# Designing a minibinder against a Bartonella DUF7716 protein

The starting design is a helical minibinder of 82 residues, set against a DUF7716 domain-containing protein from an unclassified Bartonella. Every structure here is a computer model, and every binding outcome a prediction from it.

Target: MIQKRIKLHLSEIIEYFIERGVSDDDVFDIGQTMNLYSANTDDPLKPDTICYIDDETYFDEEADDDVEHYPDFAVKNQLELLYYGQLFLDILSSVFMQLKNPTIQNCVDALNYYDEHDDYLDFEDEN

Starting design: MSDRERAKEIAEEYEEIVEELDDEEEIVEVLEDLVDEAIELAEEEGSDDYLIYAATLIMKVRRKYMPEELRDLLMRIFNAMQ

Co-folded model of the target and the binder:
Amino acid sequence: MIQKRIKLHLSEIIEYFIERGVSDDDVFDIGQTMNLYSANTDDPLKPDTICYIDDETYFDEEADDDVEHYPDFAVKNQLELLYYGQLFLDILSSVFMQLKNPTIQNCVDALNYYDEHDDYLDFEDEN
Amino acid sequence: MSDRERAKEIAEEYEEIVEELDDEEEIVEVLEDLVDEAIELAEEEGSDDYLIYAATLIMKVRRKYMPEELRDLLMRIFNAMQ
């Protein structure tokens, strides 16, 4: 079960998206209103990477501070932004468009590729 | 020319047009033309490549411009891929 503010493996989130598809209302809602957070954002992602889903960040109304503010749970648990929900959904959507039977590892590879290249992994270029 | 190569060229042509525009309404109109063309070609040629590369460009543009109309265009593509 995917819920906000619980400890999840990245693979569990990816499996949820694979099972439901990118047009599912609940998957879409995650992309539109939520983000992925993690205590470790410096290492390459793995299927067992620990993640949390929580609300979007917001910006302080103070004029001289352009700092993104995290939801209270993320602050209390020393989490950092791993992916904006919209970007996560777009990257997985790219995988699902290209592959009939996407695997968790395909999605992890695409996420890491985007982090390194700011671009979507093209699976047919690797054939 | 393969469908994949043709789809890439079409997306690149639209990308060049979009890069010269500053107005979000014009960008949406151009990308709507791309979606219309991609759906038509996917049906005519029997290849999802036209849809894949069109959606990829829209997702790249959406990272810079965030109008709701681009989300609607992506949904049109996803529905066409059924």

Binder helix 3 lies along target Gln86 through Gln98 and meets the loop carrying Asp119, Tyr120 and Asp122. Helix 4 reaches target Val22, Phe28, Ser93 and Met97, while helix 1 pairs Arg4 and Lys8 with the target's acidic tail. Each trial is compared with the template, the leading design at that point.

## Trial 1

What happens with phenylalanine in place of Arg62 and lysine in place of Arg63?

Result: Predicted affinity falls, and the template stays. Arg62 forms a salt bridge with target Asp90, whereas phenylalanine only grazes target Gln86. Lys63 leaves target Leu87 to pair with Asp118. The lost Asp90 bridge is a plausible cost.

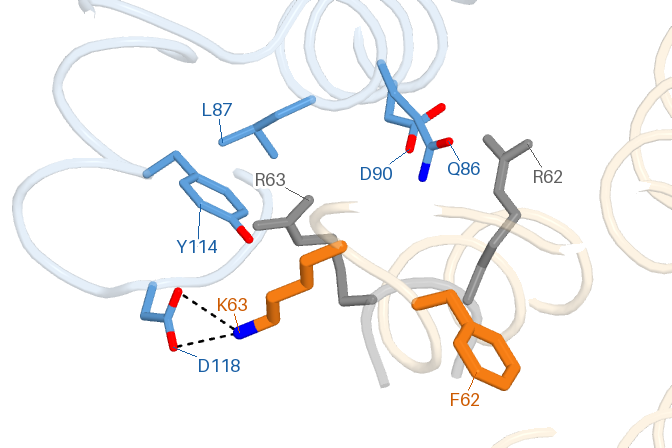
Positions 62 and 63 mutated near target Gln86, Leu87, Asp90 and Asp118, with old side chains gray, new ones orange and target residues blue. Throughout, dashed lines are the polar contacts of just the one model drawn; the discussion ignores those that don't recur across predictions.

## Trial 2

What about lysine in place of both Glu12 and Arg63?

Result: Predicted affinity holds level, so the template stands. Position 12 has no lasting target contact either way. Lys63 trades target Leu87 for bonds to Tyr114 and Asp118. This apparent tolerance points to Phe62 as the problem in trial 1.

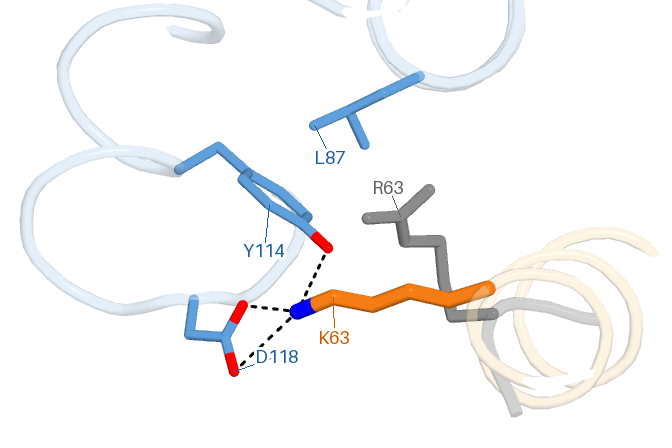
Lysine in place of Arg63, with target Leu87, Tyr114 and Asp118.

## Trial 3

How does the design fare with lysine in place of Arg4 and methionine in place of Ile52?

Result: The template remains, because predicted affinity falls. Arg4's broad guanidinium group bridges target Asp122, Glu124 and Asp125; lysine keeps only Asp122. Met52 preserves the contacts with target Met97 and Gln98, but binder Tyr53 loses its hydrogen bond to Asp122. Either mutation could contribute.

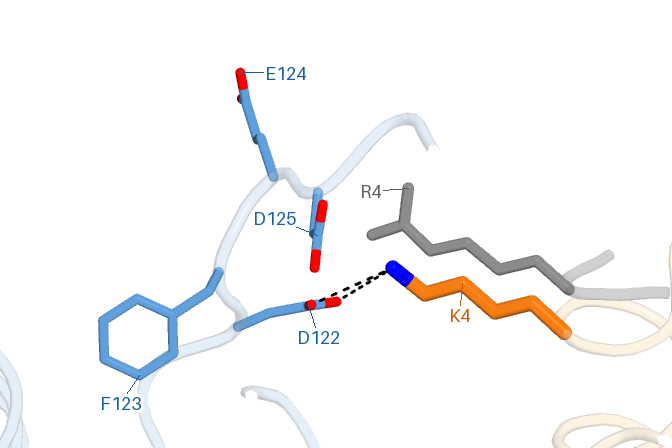
Lysine in place of Arg4, with target Asp122, Glu124 and Asp125.

## Trial 4

What follows from leucine in place of Met59 and phenylalanine in place of Met75?

Result: Predicted affinity rises, and both mutations enter the template. Leu59, on helix 3, keeps target Asp90 and Tyr120 and adds Ser94. Phe75, on helix 4, rests against target Ser23, which methionine only brushes. These less flexible side chains may fit more snugly, though their effects are not separated.

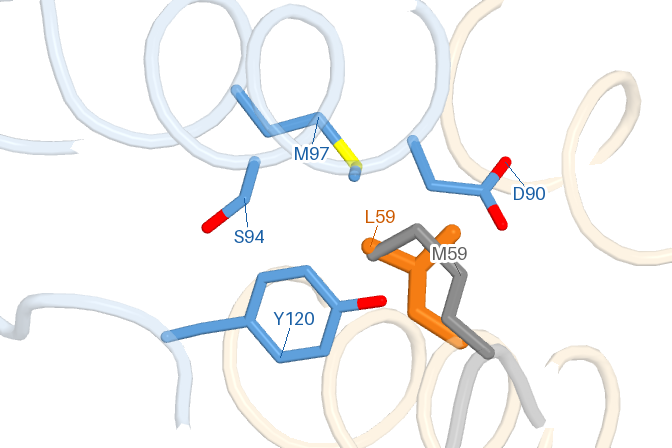
Leucine in place of Met59, with target Asp90, Ser94, Met97 and Tyr120.

## Trial 5

What comes of serine in place of Glu68 and valine in place of Ile77?

Result: Predicted affinity falls, and neither is kept. Glu68 skims target Gln32, while serine and both residues at 77 make no persistent target contact. Binder Lys8 loses its bridge to target Asp125, but the local contacts offer little explanation.

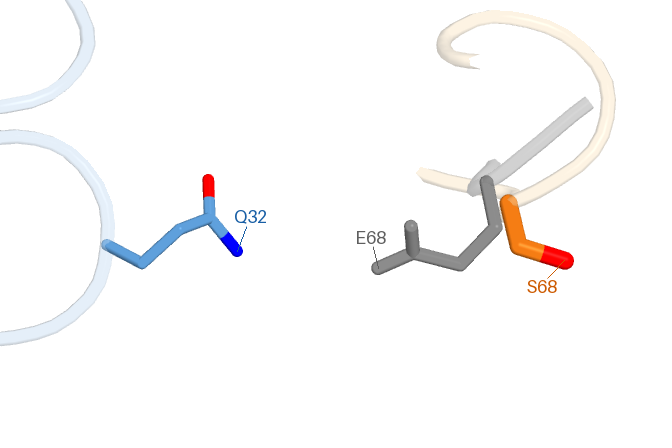
Serine in place of Glu68, with target Gln32.

## Trial 6

Does isoleucine in place of Leu59 make a difference?

Result: Predicted affinity falls sharply, and leucine stays. Leu59 nestles against target Asp90, Ser94 and Tyr120; with isoleucine, the binder cannot be placed reliably. Isoleucine branches nearer the backbone than leucine or methionine, so shape probably matters here.

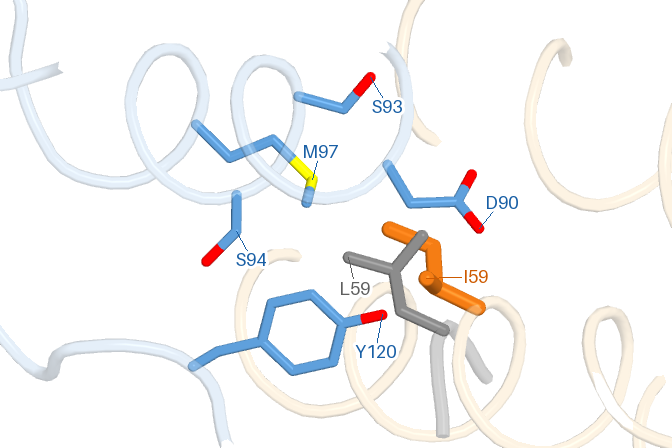
Isoleucine in place of Leu59, with target Asp90, Ser94 and Tyr120.

## Trial 7

And leucine in place of Lys8, with serine in place of Leu59?

Result: A large fall in predicted affinity leaves the template unchanged. No dependable binding arrangement emerges. Leucine cannot make Lys8's salt bridge to target Asp125, and small, polar serine probably underfills Leu59's site.

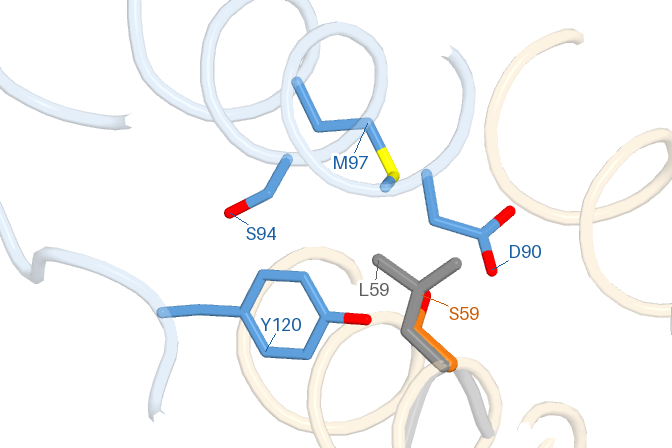
Serine in place of Leu59, overlaid on the earlier pose, with target Asp90, Ser94 and Tyr120.

## Trial 8

What happens with glutamine in place of Glu68 and tyrosine in place of Arg71?

Result: Both join the template as predicted affinity rises. Tyr71 keeps arginine's contact with target Phe28, and also lies against and hydrogen-bonds to Gln32. Gln68 gives up a faint touch on Gln32, so the ring is the likelier contributor. Binder Arg63 also exchanges target Tyr114 for bonds to Asp90 and Tyr120.

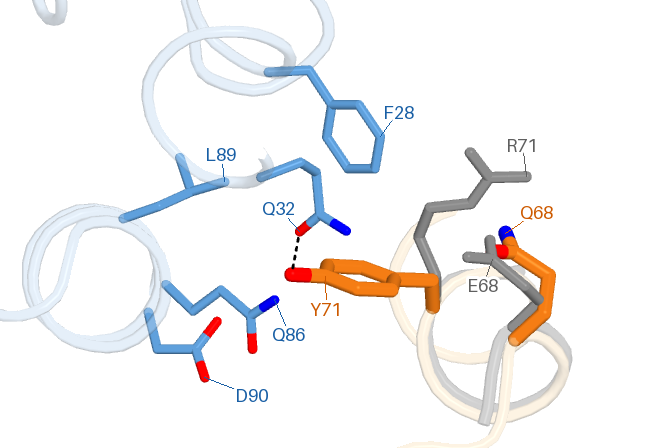
Tyrosine in place of Arg71 and glutamine in place of Glu68, with target Phe28 and Gln32.

## Trial 9

What about methionine in place of Ile52 and leucine in place of Ala55?

Result: Predicted affinity falls steeply, and both are dropped. Both positions still meet target Met97, but 52 loses Gln98. Binder Arg4 and Tyr53 let go of target Asp122, and Arg4 of Asp125 too. Extra bulk beside Met97 may push the helix away.

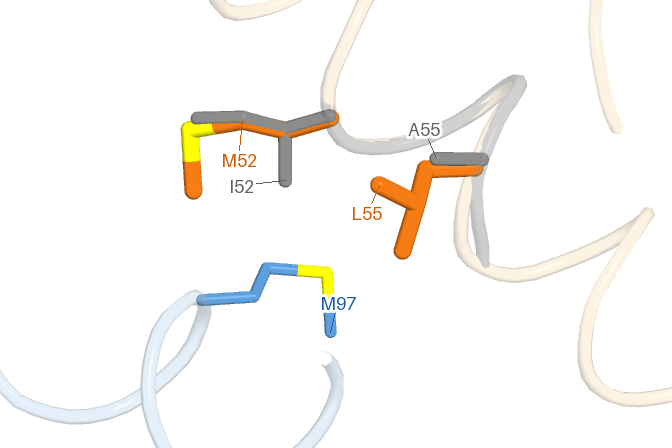
Methionine in place of Ile52 and leucine in place of Ala55 beside target Met97, with the old binder overlaid on the new pose.

## Trial 10

How do glutamate in place of Arg62 and aspartate in place of Met66 fare?

Result: Predicted affinity falls, so the template is retained. Glu62 sets a negative charge beside target Asp90, where arginine forms a salt bridge, and repulsion is likely. In the binder's loop, Asp66 loses methionine's contact with target Gln86.

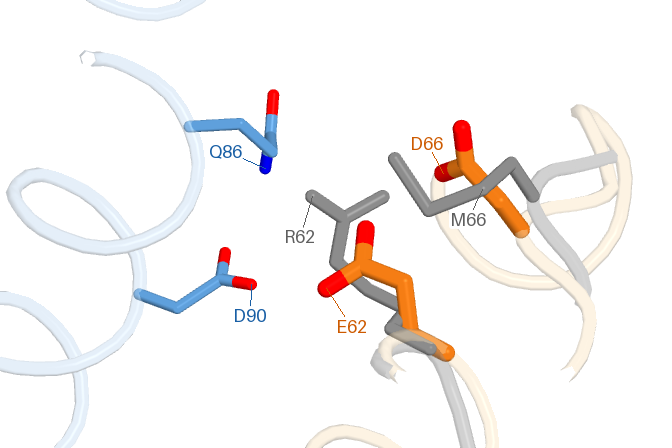
Glutamate in place of Arg62 and aspartate in place of Met66, with target Gln86 and Asp90.

## Trial 11

What follows from aspartate in place of Thr56 and leucine in place of Phe78?

Result: Predicted affinity falls a long way, and neither carries forward. Phe78 spans target Val22, Ser93 and Met97; leucine reaches only Val22 and Ser23. The binder shifts, and Arg4 leaves the target's tail. The missing ring is a likely cause, though Asp56, which like threonine holds no target contact, adds negative charge against an acidic partner.

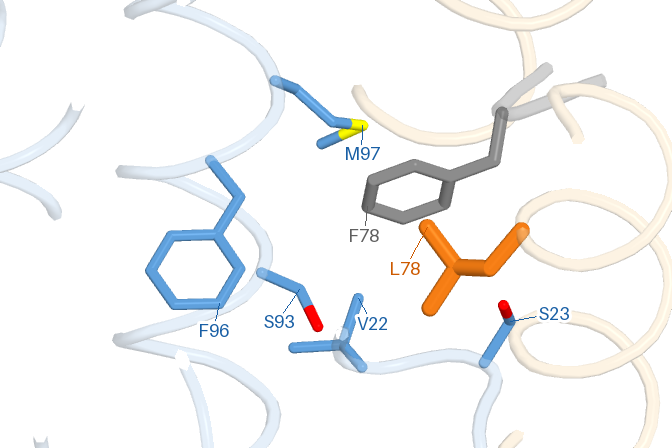
Leucine in place of Phe78, with target Val22, Ser23, Ser93 and Met97.

## Trial 12

What does proline in place of Leu74 do?

Result: Predicted affinity falls heavily, and leucine remains. Proline loses only a glancing contact with target Met97, but it lacks the backbone hydrogen a helix needs and probably distorts helix 4. Binder Leu59 loses target Ser94, and Arg63 its bridge to Asp90.

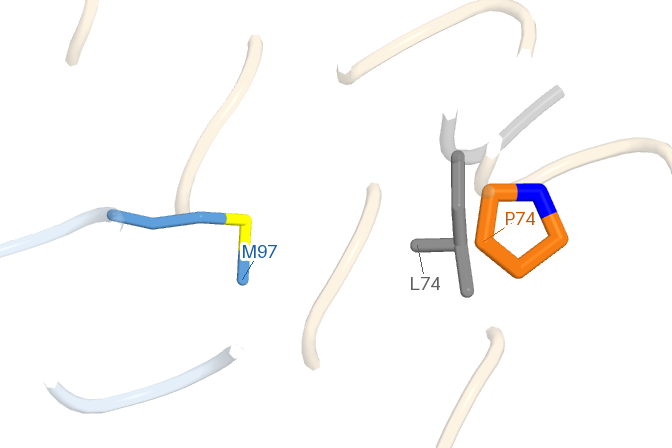
Proline in place of Leu74, with target Met97.

## Trial 13

And glycine in place of Ala55?

Result: Predicted affinity rises, and Gly55 goes into the template. Alanine presses against target Met97, which glycine scarcely meets. Binder Leu59 now reaches Met97, and Phe78 reaches target Phe96. Removing the methyl group seems to let the surfaces settle closer, outweighing glycine's usual cost in a helix.

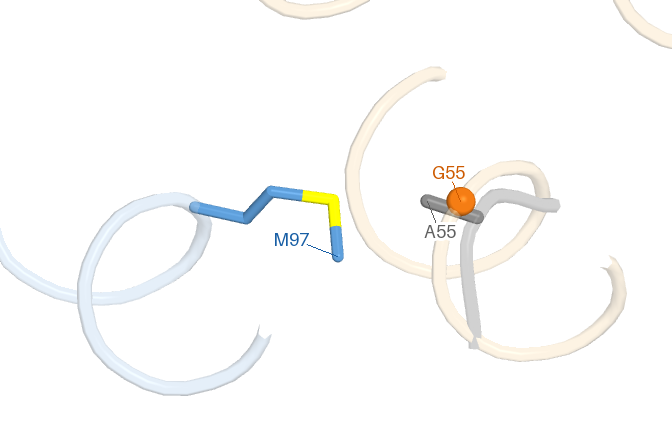
Glycine in place of Ala55, with target Met97.

## Trial 14

What comes of methionine in place of Lys8 and phenylalanine in place of Tyr71?

Result: Predicted affinity is about unchanged, as the template stays put. Phe71 loses the hydrogen bond to target Gln32 but retains contact with Phe28, Gln32 and Leu89, adding Gly31 and Gln86. Met8 drops lysine's faint contacts with the target's tail, and Arg4 detaches too. Gains and losses may cancel.

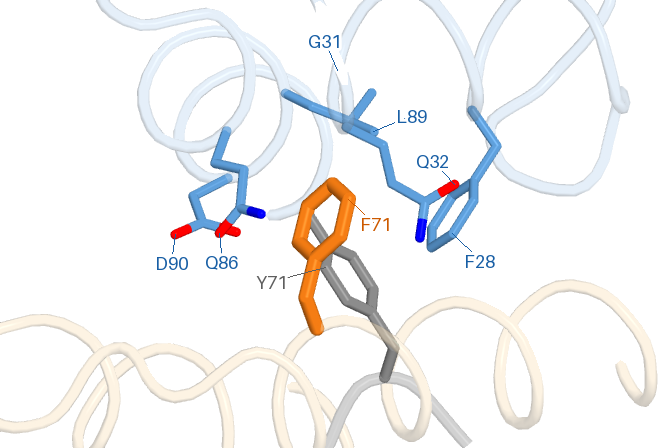
Phenylalanine in place of Tyr71, with target Phe28, Gly31, Gln32, Gln86 and Leu89.

## Trial 15

What about isoleucine in place of Gly55 and tryptophan in place of Lys60?

Result: There is a large fall in predicted affinity, and both are discarded. The binder's placement becomes uncertain. Gly55 sits by target Met97 and Lys60 against Tyr120, so either larger residue could crowd the interface.

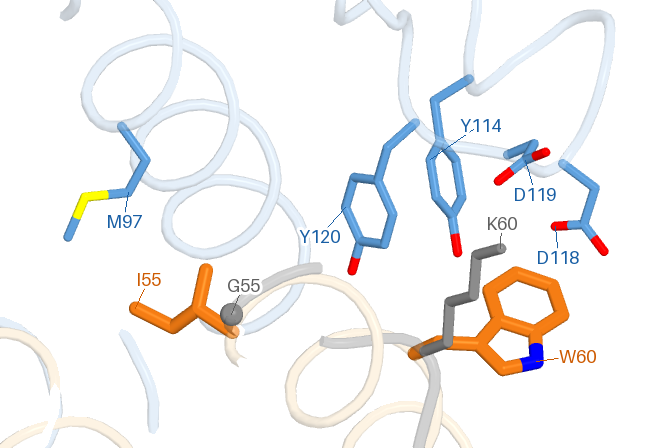
Isoleucine in place of Gly55 and tryptophan in place of Lys60, with target Met97 and Tyr120.

## Trial 16

How does histidine in place of Ile52 fare?

Result: Predicted affinity stays much the same, and isoleucine is kept. Histidine holds target Gln98 but loses Met97, while binder Tyr53 leans against target Asp122, perhaps compensating.

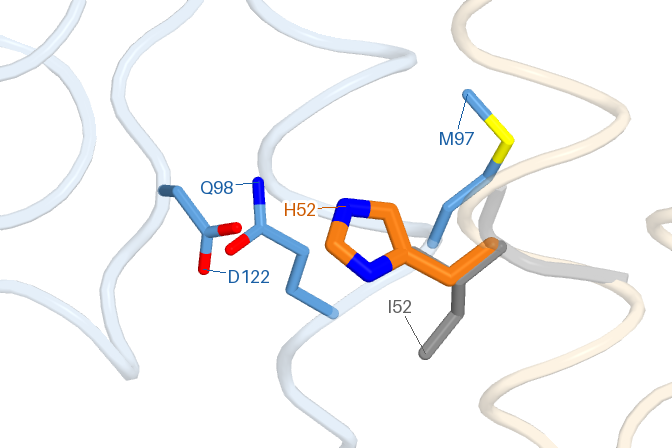
Histidine in place of Ile52, with target Met97, Gln98 and Asp122.

## What the target wants

The best design comes from trial 13 and carries Gly55, Leu59, Gln68, Tyr71 and Phe75. Its predicted affinity is far above the start's, and its interface is modelled with confidence.

Final design: MSDRERAKEIAEEYEEIVEELDDEEEIVEVLEDLVDEAIELAEEEGSDDYLIYAGTLILKVRRKYMPQELYDLLFRIFNAMQ

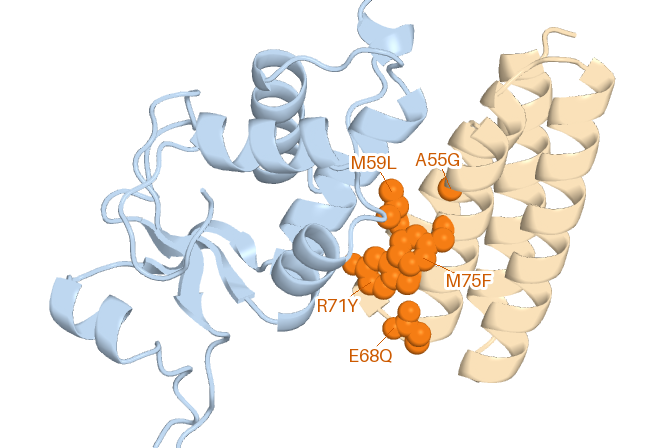
The final complex, with the target pale blue, the binder pale orange and the side chains that differ from the start as orange spheres.

The predictions favor a close fit around target Met97: glycine at binder position 55, leucine at 59 and phenylalanine at 78, with Ile52 and Met81 alongside. They favor an aromatic ring at 71 against target Phe28, which Phe75 also meets in the final model; the hydroxyl at 71 appears optional.

Around this core, they favor positive charge facing target acids: Arg62 at Asp90, arginine or lysine at 63, and Arg4 toward the tail, although trial 14 loses that last link without a net cost. They argue against isoleucine at 59 and proline at 74. Less certainly, since these come from paired mutations, they disfavor bulk at 55, serine at 59, a smaller residue at 78 and an acid facing target Asp90.